# Shaping a minibinder for PilT

The site considered here on PilT, a twitching motility protein from Coriobacteriia, mixes oily side chains with histidines, charged groups and exposed backbone. A binder has to cover the greasy parts without stranding polar groups away from water. The structures and outcomes that follow are all computer predictions, and none has been measured.

The target sequence: MERYLLDANIFITSEHHIPQDIFESFWLELGNTLESGVAVLHQTVVDELKRKKDPLVDWIGSLDGVEAMPASDKTLEKYLEVCAWADGQSYEPRALREFKDETRADAWLCAEALASNLTLVTYETPSNSLKRVKIPNVCEGLGARHVDGFDFMRAQGFRF

The starting binder, 64 residues long: MEEFLKMFEEFAEQYGDEHPDVAQVFLEALEEVEDDDDDDEERYEYMQLLMRFFQFIFEKLAQQ

Predicted structure:
């Protein structure tokens, strides 16, 4: 059974454009994917939301039996590989500093997808820009699987 | 921008009376784009993402 790892933007950007008070069914569907174990919540995403004091932490807390996956030693090994991969590309120094900031979830999510053989779900699209390190580019460079957030939701049969 | 406005017009024609709160979400997103001119590349990426959200929402409403 394939399991999916959700990028932080699946929560944050969805809340901005699909607000919970208008699109209650969408948020029930998203919660169901986490409660069933089809989708995985990573601790680095939770930590990022808490640092930003994002009210999505409360929504996550309302879910039944959902616990965030912690990074393991294997994940840390892959994290170092992800950072080394990025260093080997021609990204601008600011882009590298932002990507390699340990408090940012992106590099950790790429690492976890590799370490735990998970398919990463993100709204990000691949880019030739050297100004930001994008999750799809990292996944494609290191052989991690990724799917577009809208395609994931279509495949899971999300309703409004 | 032209594609975004076309999608909004199609939504308003078909669903605006039935879903005024969804129409308001679209209008607020449009206002955010008009107010934010700091980076042309970042603005373009945001517009593309916004169009994908509207397309997704419109697709799901049409399935009901």
């Amino acid at each position: 059974m394939e399991r999916y790892l959700l990028d932080a933007n699946i929560f944050i950007t969805s809340e901005h454009h699909i607000p919970q008070d208008i699109f209650e069914s969408f948020w029930l569907e998203l919660g169901n994917t986490l409660e069933s174990g089809v989708a995985v919540l990573h601790q680095t995403v939770v930590d990022e939301l808490k640092r930003k004091k994002d009210p999505l932490v409360d929504w996550i807390g309302s879910l039944d039996g959902v616990e965030a996956m912690p990074a393991s030693d294997k994940t840390l090994e892959k994290y170092l590989e992800v950072c080394a991969w990025a260093d080997g590309q021609s990204y601008e120094p600011r882009a590298l500093r932002e990507f390699k900031d340990e408090t940012r979830a992106d590099a950790w999510l790429c690492a976890e997808a590799l370490a735990s053989n998970l398919t990463l779900v993100t709204y990000e699209t691949p880019s030739n820009s050297l100004k930001r390190v994008k999750i799809p580019n990292v996944c494609e460079g290191l052989g991690a699987r990724h799917v577009d957030g809208f395609d994931f939701m279509r495949a899971q049969g999300f309703r409004f | 921008m032209e594609e975004f406005l076309k999608m909004f017009e199609e939504f308003a024609e078909q669903y605006g009376d039935e879903h005024p709160d969804v129409a308001q979400v679209f209008l607020e997103a449009l206002e955010e784009v008009e107010d934010d001119d700091d980076d042309d590349e970042e603005r373009y990426e945001y517009m593309q993402l916004l169009m994908r959200f509207f397309q997704f929402i419109f697709e799901k409403l049409a399935q009901q």

Each design is made from the working design, the best one so far. Edited positions belong to the binder, and the residues they touch belong to PilT.

1. What happens with E45Q + F53W, both in the binder's third helix? The design ranks worse. Originally, Glu45 forms a salt bridge with Lys134, and Phe53 nestles among Thr13, Ser14, His17, Ile18, Tyr123 and Phe150. Tryptophan may be too bulky for that pocket, but the variant cannot be placed reliably, and this design does not separate the two edits.

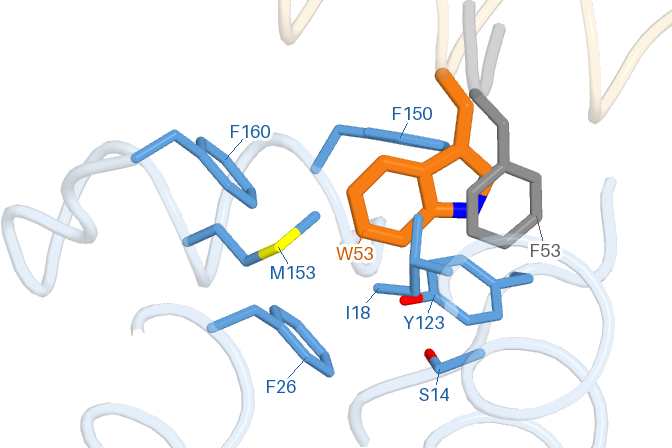
F53W near PilT's Ile18, Tyr123 and Phe150, with the old side chain gray, the new one orange and target residues blue. Dashes in these pictures mark polar contacts in a single prediction; the description keeps to bonds found in a majority of the models.

2. Does K60Q, near the end of that helix, make a difference? The ranking hardly moves, so the starting design stays. Lysine and glutamine both lie against Phe160, and a hydrogen bond simply shifts from the backbone of Phe158 to that of Phe160, apparently an even trade.

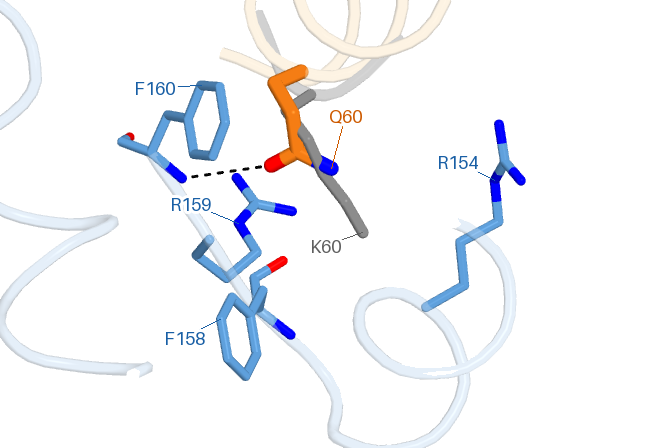
K60Q beside PilT's Phe158, Arg159 and Phe160.

3. How does A29R + F56Y fare? It is computed to be favorable and becomes the working design. In the second helix, Ala29 has no lasting contact, whereas arginine reaches His16 and His17 and hydrogen-bonds to the side chain and backbone of His16. In the third, Tyr56 keeps the old ring's contacts with Phe150, Met153, Arg154 and Phe160. Arginine's reach is a tempting explanation, though either edit could be responsible.

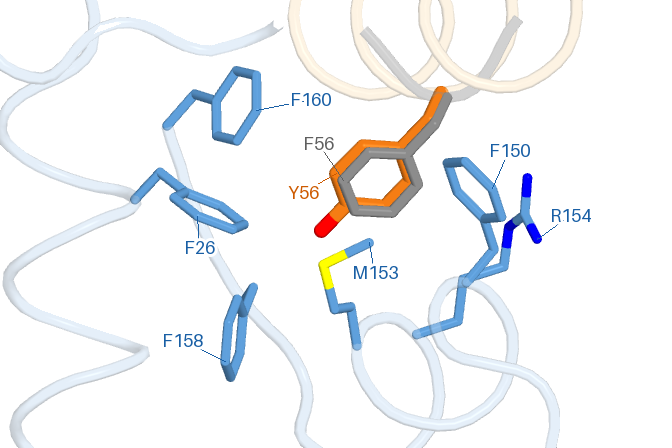
F56Y among PilT's Phe150, Met153, Arg154 and Phe160.

4. What about K60L? This is expected to be a stronger binder, and the edit is kept. Leucine gives up lysine's hydrogen bond to Phe158 and rests against Arg159. Nearby contacts rearrange, with binder His19 meeting Phe160 as binder Tyr56 and Ile57 leave it. Since glutamine changes little here, a nonpolar side chain may better suit this phenylalanine-rich end of PilT.

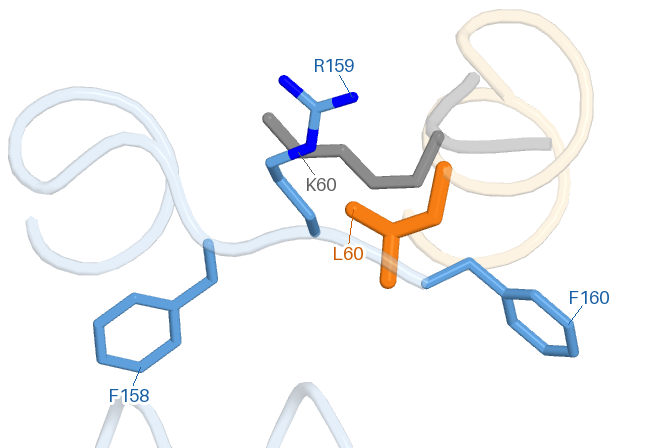
K60L beside PilT's Phe158, Arg159 and Phe160.

5. What does R52A do in the middle of the third helix? The result is about level, and the edit is not adopted. Alanine loses the salt bridge to Asp148 but still touches Phe150. The charge pair may repay little more than the cost of pulling its partners out of water.

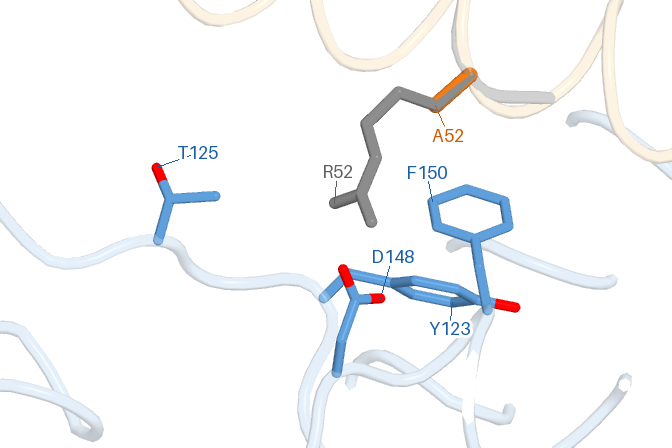
R52A near PilT's Asp148 and Phe150.

6. And V25F + R52A? The calculation strongly disfavors the pair. Val25, in the second helix, touches only Pro19, while phenylalanine adds His17, Ile22 and Phe23. However, binder Arg29 and Glu32 both lose hydrogen bonds to His16. With R52A neutral alone, the ring is the likely cause, perhaps because its bulk displaces those neighbors.

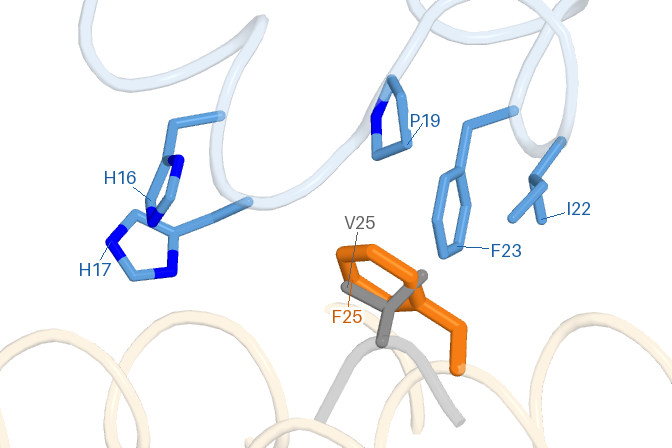
V25F near PilT's His17, Pro19, Ile22 and Phe23.

7. Where does L49V + Y56L land? It ranks far worse, with no dependable placement on the target. In the working design, Leu49 touches Phe150, and Tyr56 spans PilT's Ile18, Phe26, Phe150, Met153 and Arg154. Shrinking both third-helix residues plausibly leaves this hydrophobic surface poorly covered, though each edit's share is unknown.

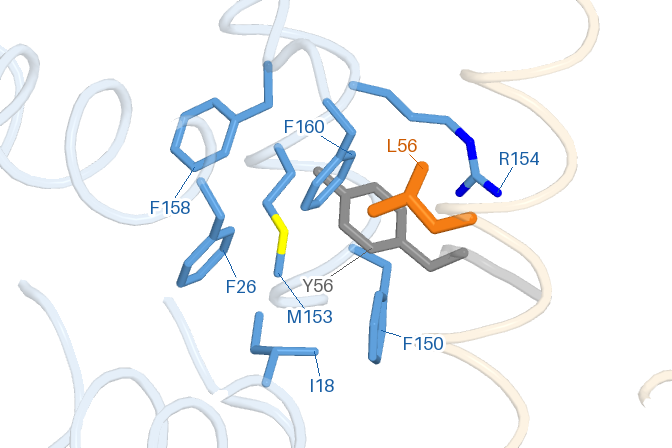
Y56L among PilT's Ile18, Phe26, Phe150, Met153 and Arg154.

8. What comes of V25N + D38L? The pair is favored by the calculation, and both edits carry forward. Asn25 keeps valine's contact with Pro19, adds Ile22 and Phe23, and hydrogen-bonds to the backbone of His17, although binder Arg29 loses its hydrogen bonds to His16. A compact amide may suit this spot because it pairs with backbone as neither valine nor phenylalanine can. Loop position 38 has no lasting contact before or after, but its contribution cannot be excluded.

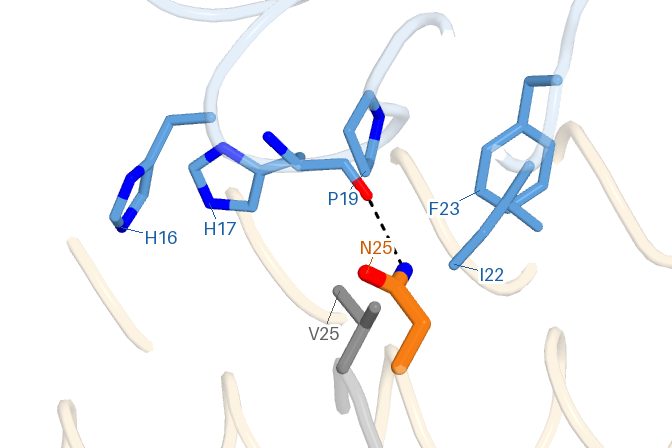
V25N near PilT's His17, Pro19, Ile22 and Phe23.

9. How does E45Q behave alone? The prediction is essentially unchanged, and Glu45 stays. Glutamine drops the salt bridge to Lys134 and finds no steady replacement, so that bridge seems dispensable. This points toward tryptophan as the trouble in design 1, though the surrounding sequence now differs.

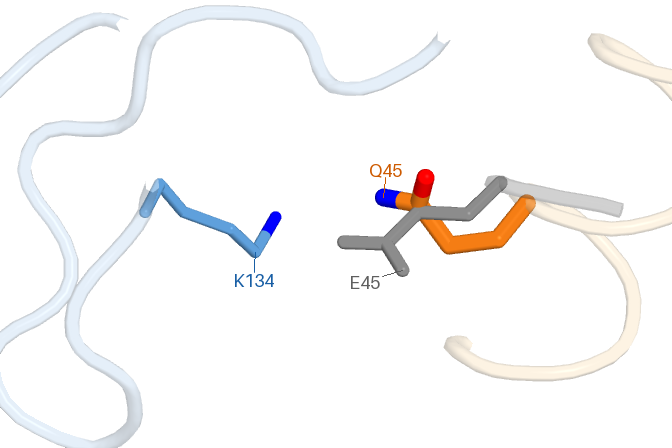
E45Q beside PilT's Lys134.

10. What does R52A do in the current working design? Again it is roughly neutral and is left out. The Asp148 bridge disappears, the Phe150 contact persists, and binder Leu49 picks up Tyr123.

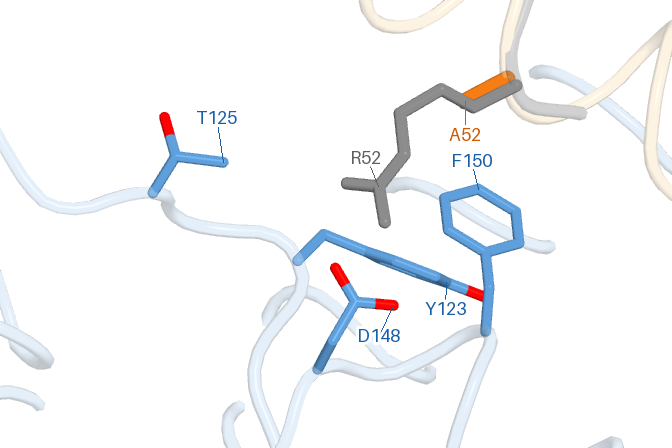
R52A near PilT's Tyr123, Asp148 and Phe150.

11. How about H19F + R52A? It is expected to be a much weaker binder. His19, in a binder loop, lies against Phe160, but phenylalanine there holds no steady contact, and binder Asn25 and Phe26 both lose Phe23. As R52A alone changes little, H19F is probably responsible, possibly by unsettling the loop that leads into the second helix.

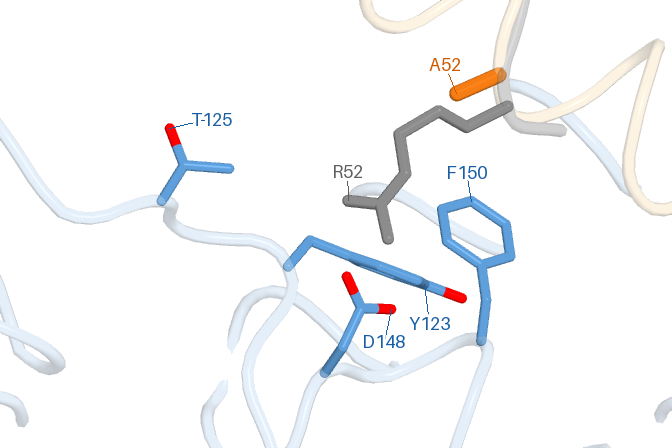
R52A with PilT's Tyr123, Thr125, Asp148 and Phe150.

12. What follows from E32N + R52L? The combination is computed to be highly unfavorable. It replaces Glu32, which hydrogen-bonds to His16 from the second helix, and Arg52, the partner of Asp148. The new complex is too uncertain to read. Asparagine may be too short to reach His16, but tolerance of alanine at 52 does not guarantee room for leucine.

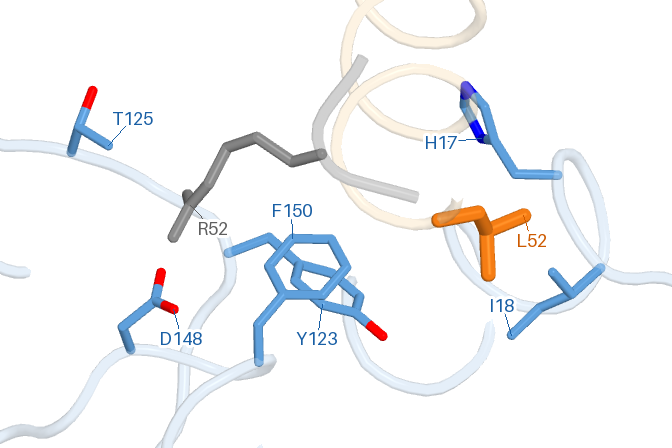
R52L, laid onto the working design's pose, near PilT's Tyr123, Asp148 and Phe150.

13. What is the effect of I57K in the third helix? It ranks worse. Isoleucine sits against Ile18, Phe23 and Phe160. Lysine keeps the latter two and hydrogen-bonds to the backbone of Phe160, while binder His19 loses Phe160 and binder Tyr56 loses Phe150. The new bond probably cannot pay for placing a charge among oily groups.

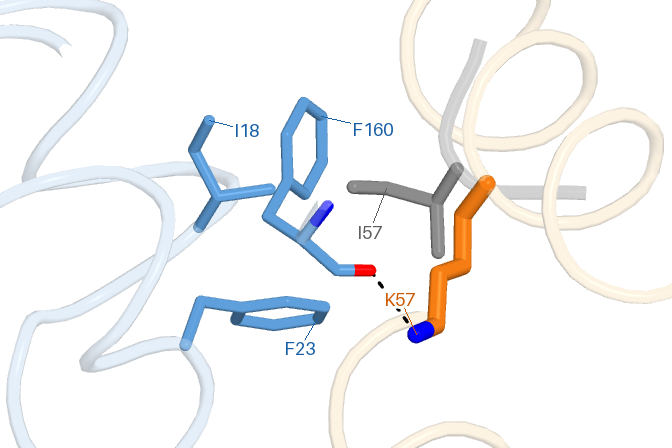
I57K among PilT's Ile18, Phe23 and Phe160.

14. Does E10Q + D21E shift anything? The result is close to a tie, so the working design stands. Position 10, in the first helix, has no steady contact either way. The longer Glu21 rests on Ile22, which aspartate only grazes, but this seems to add little.

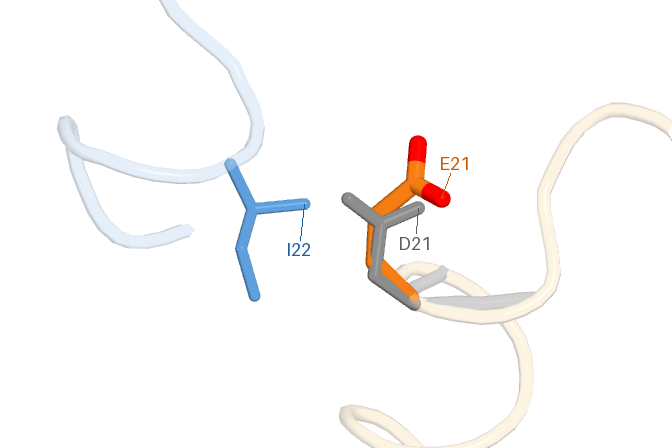
D21E beside PilT's Ile22.

15. How does F53Q turn out? It is heavily disfavored by the calculation. Glutamine hydrogen-bonds to His17 and still touches Ile18 and Phe150, but loses Thr13, Ser14 and Tyr123. A flexible amide presumably fills this pocket less well than a flat, nonpolar ring, and contacts gained elsewhere do not compensate.

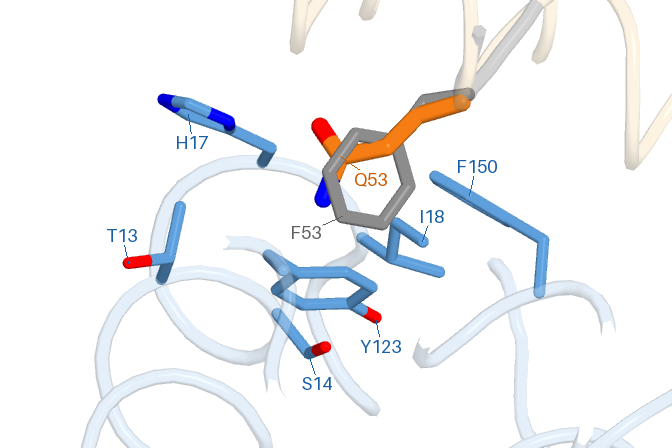
F53Q among PilT's Thr13, Ser14, His17, Ile18, Tyr123 and Phe150.

16. And V22H, early in the second helix? This edit is computed to be unfavorable. Histidine keeps valine's contact with Phe23 and adds PilT's Ile22, but binder His19 loses Phe160. A larger, more polar side chain may sit awkwardly in this hydrophobic corner.

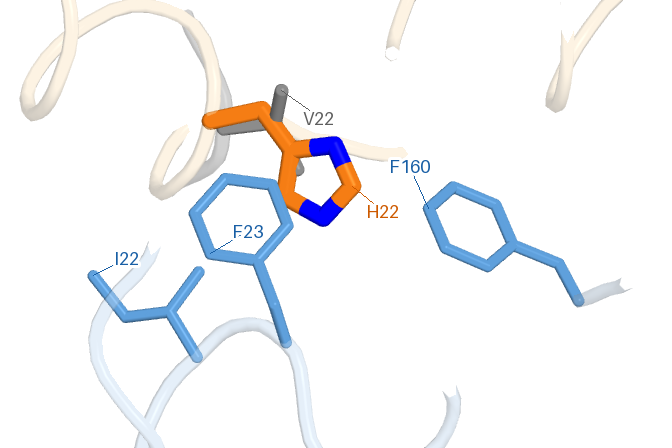
V22H near PilT's Ile22, Phe23 and Phe160.

The best overall is design 8, which carries V25N + A29R + D38L + F56Y + K60L. It ranks far better than the start, and its interface is predicted with confidence.

Its sequence: MEEFLKMFEEFAEQYGDEHPDVAQNFLERLEEVEDDDLDDEERYEYMQLLMRFFQYIFELLAQQ

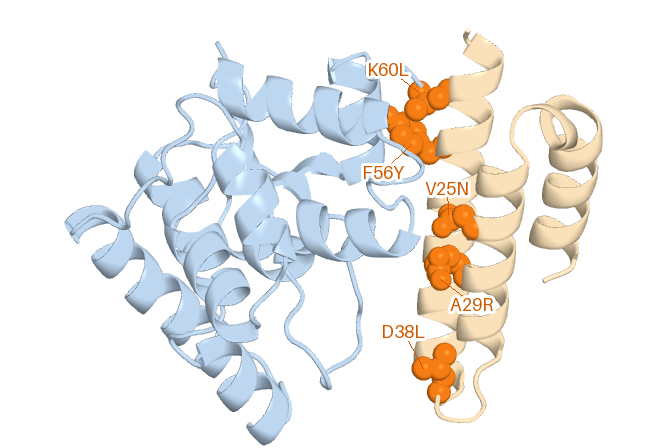
The final complex, with PilT pale blue, the binder pale orange and side chains that differ from the start as orange spheres.

The predictions favor a hydrophobic core on the binder's third helix: phenylalanine at 53 between PilT's His17, Ile18, Tyr123 and Phe150, an aromatic ring at 56 against Phe150 and Met153, isoleucine at 57, and leucine at 60 near Phe160. Alongside it, they favor histidine at 19 and a small, nonpolar valine at 22. Polar Asn25, Arg29 and Glu32 face PilT's His16 and His17, although the evidence for these three, as for position 56, comes from paired edits.

The salt bridges from binder positions 45 and 52 each appear optional. The calculations argue against polar or charged replacements at 53 and 57, shrinking 49 and 56 together, and probably tryptophan at 53 or phenylalanine at 19 or 25. An extra contact or hydrogen bond seems worthwhile only when the side chain also suits the size and polarity of its surroundings.